A nanobody against 8-oxo-dGTP diphosphatase

The target is 8-oxo-dGTP diphosphatase from Desulfuromonas thiophila, a type of enzyme that destroys an oxidized DNA precursor. The binding site spans strand residues and nearby loops, along with a helix near the C-terminus.

Target sequence: MREPLAQTTVRPARQVSAAILLRDNQLLLARRLPRQGLGGYWELPGGKCETGETPAACLRRELAEELCISARIGACFSRTFHRYPRGLICTHSLFVASYHGQLLLREHDQLAWVAIPRLLDYRLTAANVPIVQRLQAWWRQSG

Starting nanobody: DVQLQASGGGSVQAGGSLRLSCVASQNLELLLTVGWYRQVPGSQRERVALILYTPIKYAGSVEGRFTISRDNAKNSIYLQMNNLKPEDSAVYYCRAGNNGDYWGQGTQVTVSS

Structure prediction before any mutation:
Amino acid sequence: MREPLAQTTVRPARQVSAAILLRDNQLLLARRLPRQGLGGYWELPGGKCETGETPAACLRRELAEELCISARIGACFSRTFHRYPRGLICTHSLFVASYHGQLLLREHDQLAWVAIPRLLDYRLTAANVPIVQRLQAWWRQSG
Amino acid sequence: DVQLQASGGGSVQAGGSLRLSCVASQNLELLLTVGWYRQVPGSQRERVALILYTPIKYAGSVEGRFTISRDNAKNSIYLQMNNLKPEDSAVYYCRAGNNGDYWGQGTQVTVSS
């Protein structure tokens, strides 16, 4: 039996940015809308990078679109990979150094400021779990 | 590499104040952790005050008396030390860390009773 003529090539990982926005010891999480894929799951705000867009530029754009804030992006915390059936994503987790504006929901149905030790009590997307675990470890080791 | 230059140490009487400064050679916003440590001869370095990107942690012995701050435009970290006590005498080191330990050269603080 002959396989289809499709060629198998390594696709580049889809670049994604995710926000680490801290207020004191609390991280901002956002809950996905019920009608979205993974509706009801919590995530770090962010999104897919556009062609030619740096992770920092991507995150600034996504925070303006999703939360109506103008953010200055700081240090990169981590780069993590997650395998989907459709391909690989590379998530750049970036600190938000500062922001202006009121947090308004445009693309999520709830926000929560969650203490770092309690982050895994939330139903997080699978791609974000490793990010949160690394953040918790960093917090404990730096204390 | 990040270069850190600490200054502002000196001698004061108990109850006095000093302000330590630390200037970095590159943008501090790109570093995850910045802070101040101190060391008395014969002891290990101990954390005094740490900024974990945003949250601040103080050693219990200095809380309420010391204030850490950061001025990103000047690439500088400060430690305002008030109501100084003889047990605060030490060499104070600034640190900026993420993937490596970058330390300043230290500045001596001496508090006389």
């Amino acid at each position: 039996m002959r396989e289809p003529l499709a060629q198998t090539t390594v696709r580049p990982a889809r670049q994604v940015s995710a926000a680490i926005l801290l207020r004191d010891n609390q991280l901002l999480l956002a809950r996905r809308l019920p009608r979205q894929g993974l509706g009801g799951y919590w995530e770090l705000p962010g999104g897919k990078c556009e062609t030619g867009e740096t992770p920092a530029a991507c995150l600034r754009r996504e925070l303006a679109e999703e939360l109506c804030i103008s953010a200055r992006i700081g240090a990169c915390f981590s780069r993590t990979f997650h395998r989907y059936p459709r391909g690989l994503i590379c998530t750049h987790s970036l600190f938000v150094a500062s922001y202006h504006g009121q947090l308004l929901l445009r693309e999520h149905d709830q926000l929560a400021w969650v203490a770092i030790p309690r982050l895994l009590d939330y139903r997080l997307t699978a791609a974000n779990v490793p990010i949160v675990q690394r953040l918790q470890a960093w917090w404990r080791q730096s204390g | 590499d990040v270069q850190l230059q600490a200054s502002g140490g000196g001698s004061v009487q108990a109850g006095g104040s000093l302000r330590l400064s630390c200037v970095a050679s590159q943008n501090l916003e790109l570093l995850l952790t910045v802070g101040w440590y101190r060391q008395v001869p014969g002891s290990q370095r101990e954390r005094v005050a740490l900024i974990l990107y945003t949250p601040i942690k103080y050693a219990g012995s200095v809380e309420g008396r010391f204030t850490i701050s950061r001025d990103n435009a000047k690439n500088s970290i400060y430690l305002q030390m008030n109501n100084l006590k003889p047990e605060d005498s030490a060499v104070y080191y600034c640190r900026a860390g993420n993937n490596g330990d970058y330390w300043g050269q230290g500045t001596q603080v001496t508090v006389s009773s």

Numbering runs sequentially along each chain and follows no antibody scheme. All structures and binding outcomes here come from computation, not measurement.

At the start, the binder's CDR1 loop meets the target's strands through E29 and L32. In CDR2, Y53 lies against target A75 and F95, while L52, P55 and K57 face the C-terminal stretch from W138 to G143. Each design is one edit to the running best and is compared with it.

The first edit is T54V, at a CDR2 threonine that only grazes target L22. Predicted binding is stronger, and this design becomes the running best. V54 rests against L22 and D24, while binder P55 reaches target N25 and binder K57 hydrogen-bonds to the backbone of W139. Trading a hydroxyl for a methyl probably suits the nonpolar L22 without adding bulk.

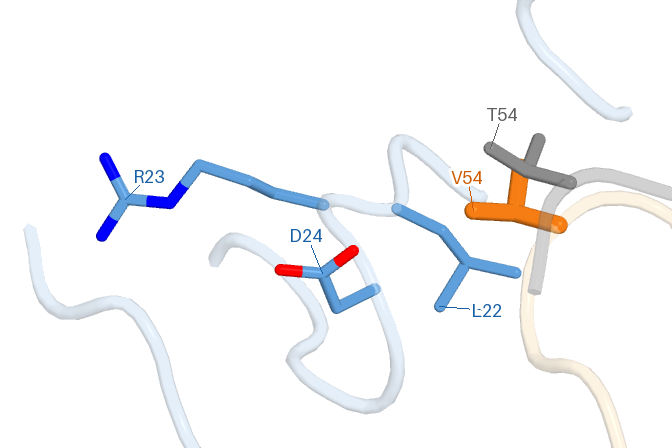
T54V beside target L22, R23 and D24, with the old side chain gray, the new one orange and target residues blue. In every panel, a dashed line is a polar contact in that particular model; the text follows the consensus of the predictions, so the two can differ.

In CDR1, L32P replaces a leucine that touches target A75, F77 and F95. The design is a much poorer predicted binder, with no reliable placement on the target. Proline may be too short to cover the phenylalanines, and it may distort the loop.

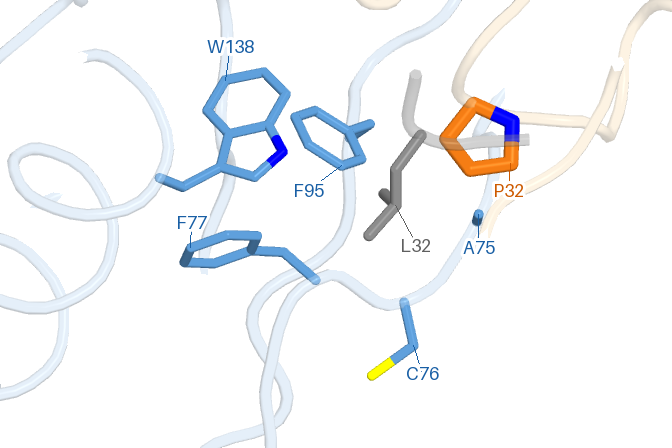
L32P with target A75, C76, F77, F95 and W138.

L32R changes the same leucine, still set against A75, F77 and F95. The modelled interaction gets stronger, and the edit is carried forward. R32 keeps contact with both rings and hydrogen-bonds to the backbone of F77. Its long carbon stem seems to stand in for leucine while its tip adds a polar anchor.

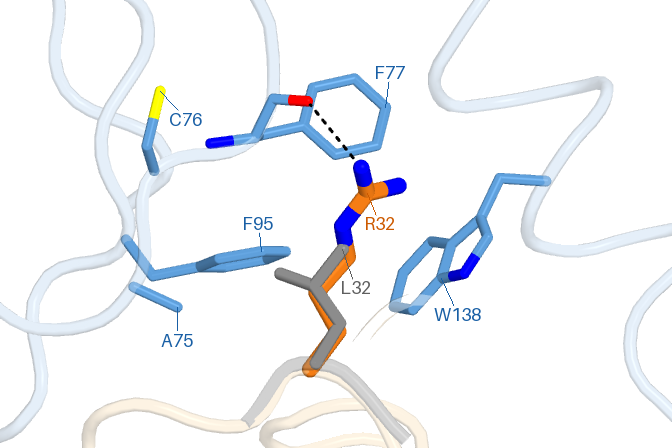
L32R with target A75, C76, F77, F95 and W138.

L52Y alters the CDR2 leucine lying against target W138, W139 and S142. This design scores far below the running best and has no dependable pose. A rigid aromatic ring may not fit the space beside the tryptophans.

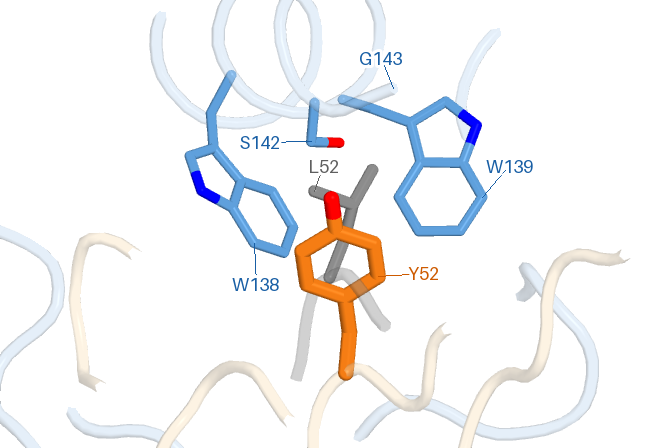
L52Y with target W138, W139, S142 and G143.

E29D shortens a CDR1 glutamate that forms a salt bridge with target R72, shares a backbone hydrogen bond with A75 and touches A97. The result is a better predicted binder and the new running best. D29 has the same partners, so the contacts do not explain the gain. Possibly the less flexible side chain is cheaper to hold in place.

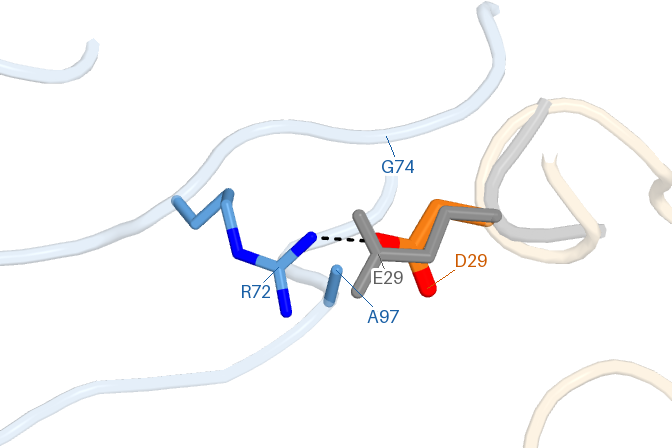
E29D with target R72, G74 and A97.

V54L enlarges the valine, which now touches target L22, R23 and D24. Predicted binding is far weaker. L54 lies against A97 instead, binder P55 trades N25 for L22, and binder Y53 picks up G74 and a hydrogen bond to the A75 backbone. The extra bulk appears to shift CDR2 along the surface.

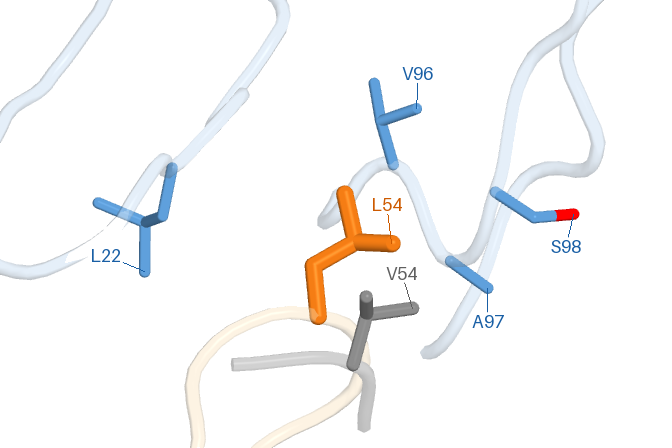
V54L with target L22, V96, A97 and S98, the old binder laid onto the new pose.

R32L restores leucine where arginine now touches target F77 and F95 and hydrogen-bonds to the backbones of C76 and F77. The edit is expected to hurt, so R32 stays. L32 touches A75 and F95 but cannot make those bonds, and binder V54 loses R23. This supports the idea that arginine's polar tip matters.

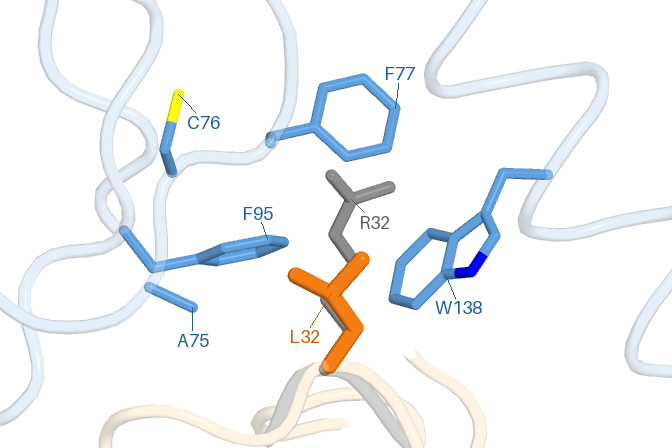
R32L with target A75, C76, F77, F95 and W138.

P55N replaces the CDR2 proline that sits against target D24, N25 and W139. The modelled interaction gets much weaker, and the binder's position becomes uncertain. Proline probably both shapes the loop and offers W139 a nonpolar ring, roles that a flexible, polar asparagine fills poorly.

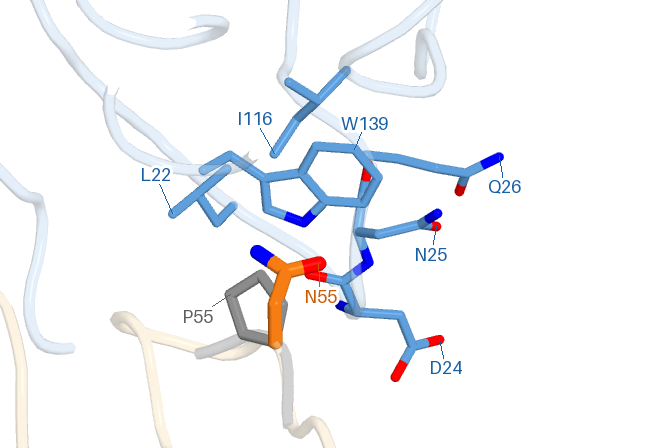
P55N laid onto the earlier pose, with target L22, D24, N25, Q26, I116 and W139.

D29F changes the aspartate that pairs with target R72 and also meets A75 and A97. The design scores far below the running best, without a trustworthy pose. Phenylalanine cannot form the salt bridge that both acids make, and its bulk may add to the cost.

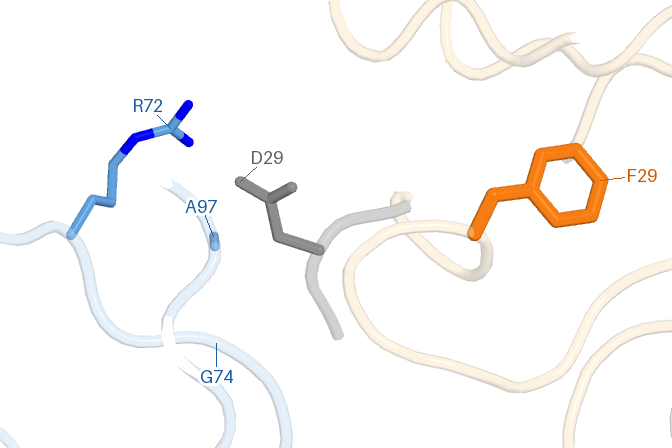
D29F laid onto the earlier pose, with target R72, G74 and A97.

L52W returns to the leucine against target W138, W139 and S142. Predicted binding is much weaker, and no convincing pose emerges. As with tyrosine, crowding is a plausible cause.

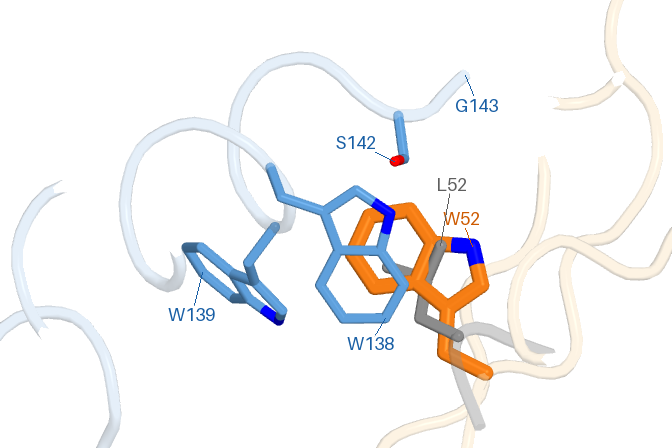
L52W laid onto the earlier pose, with target W138, W139, S142 and G143.

L52F puts a plain phenyl ring in place of that leucine, beside the same tryptophans and serine. It is a far poorer predicted binder, again with no reliable placement. Phenylalanine has no polar group, so ring size or shape is the likelier problem for the aromatic residues.

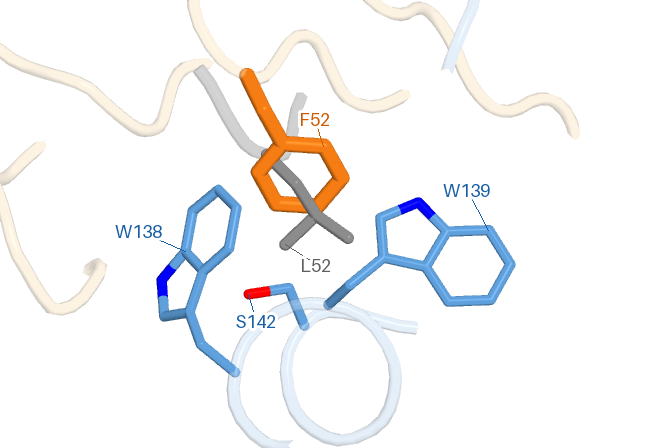
L52F with target W138, W139 and S142.

L50T edits a nearby CDR2 leucine that touches target S142. The modelled interaction gets far weaker. T50 hardly reaches S142, and binder L52 loses W138, W139 and S142. Binder V54 moves onto W138 and S142, and K57 meets G143. The shift suggests that L50 helps hold the loop in register.

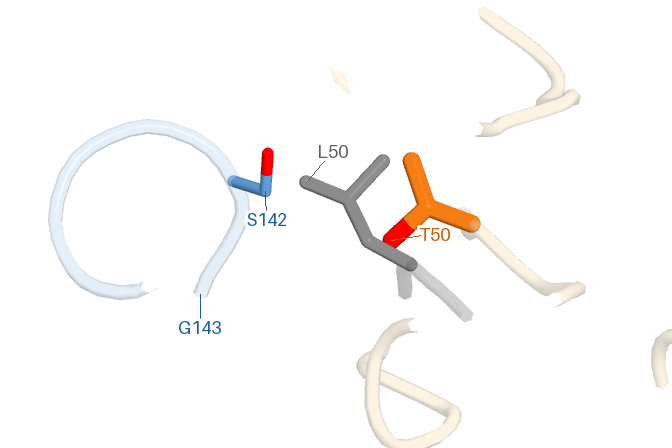
L50T with target S142 and G143.

L50H swaps the same leucine, in contact with target S142, for histidine. This is expected to hurt greatly. H50 hydrogen-bonds to the S142 backbone and binder R32 reaches W138, but binder L52 loses S142 and V54 loses L22 and R23. The new bond apparently cannot make up for disturbed packing.

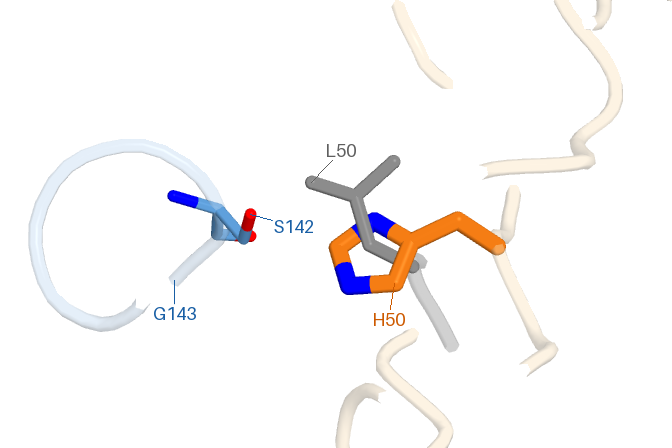
L50H with target S142 and G143.

Y53R replaces the CDR2 tyrosine now resting against target F95 and A97. The design scores far below the running best, and its pose is unresolved. This nonpolar patch probably suits a ring better than a charged, flexible chain.

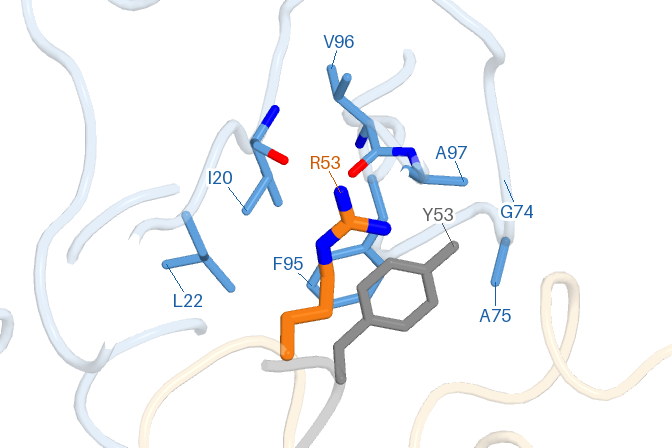
Y53R laid onto the earlier pose, with target I20, L22, G74, A75, F95, V96 and A97.

L52T puts a smaller, polar residue where leucine meets target W138, W139 and S142. Predicted binding is far weaker, with no dependable pose. Threonine may leave the tryptophans poorly covered. Since larger residues fare badly too, the position seems to need leucine's particular size and shape.

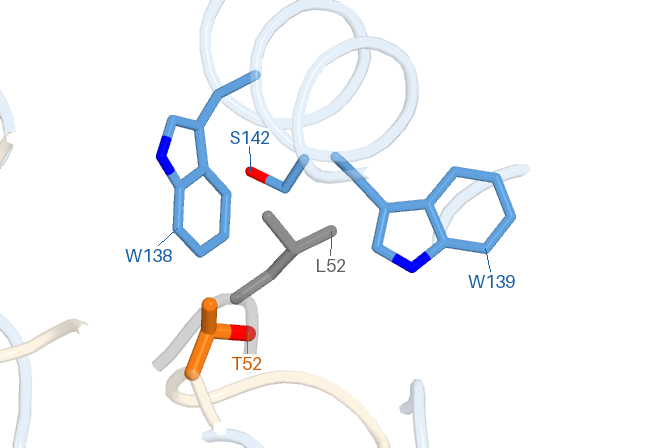
L52T with target W138, W139 and S142.

The best design overall carries E29D/L32R/T54V. It is a far better predicted binder than the start, though confidence in its modelled interface is only moderate.

Final nanobody: DVQLQASGGGSVQAGGSLRLSCVASQNLDLLRTVGWYRQVPGSQRERVALILYVPIKYAGSVEGRFTISRDNAKNSIYLQMNNLKPEDSAVYYCRAGNNGDYWGQGTQVTVSS

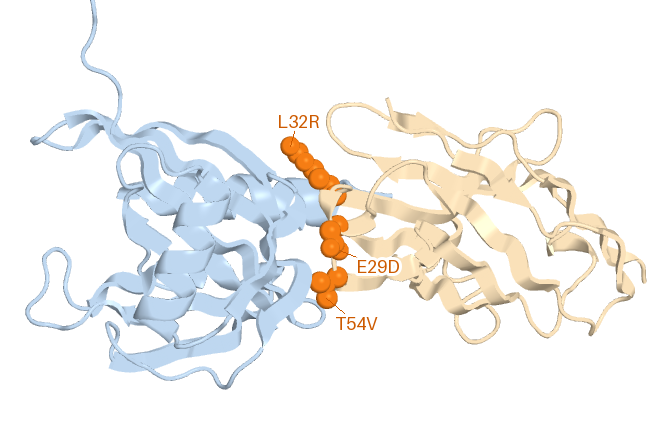
The final complex, with the target pale blue, the binder pale orange and side chains that differ from the start as orange spheres.

Against the target's strands, the predictions favor an acid at binder position 29, aspartate over glutamate, to pair with R72. At 32 they favor arginine, which lies along F77 and F95 while bonding to the target backbone, and at 53 a tyrosine against F95 and A97. Elsewhere in CDR2 they favor closely fitted nonpolar side chains: leucines at 50 and 52 toward S142 and the tryptophans, valine at 54 by L22, and proline at 55 by N25 and W139. Binder K57 and framework R47 also touch the target's C-terminal stretch but are untested. The predictions argue against phenylalanine at 29, proline at 32, arginine at 53, extra bulk at 54, aromatic rings at 52, and the polar replacements tried at 50, 52 and 55.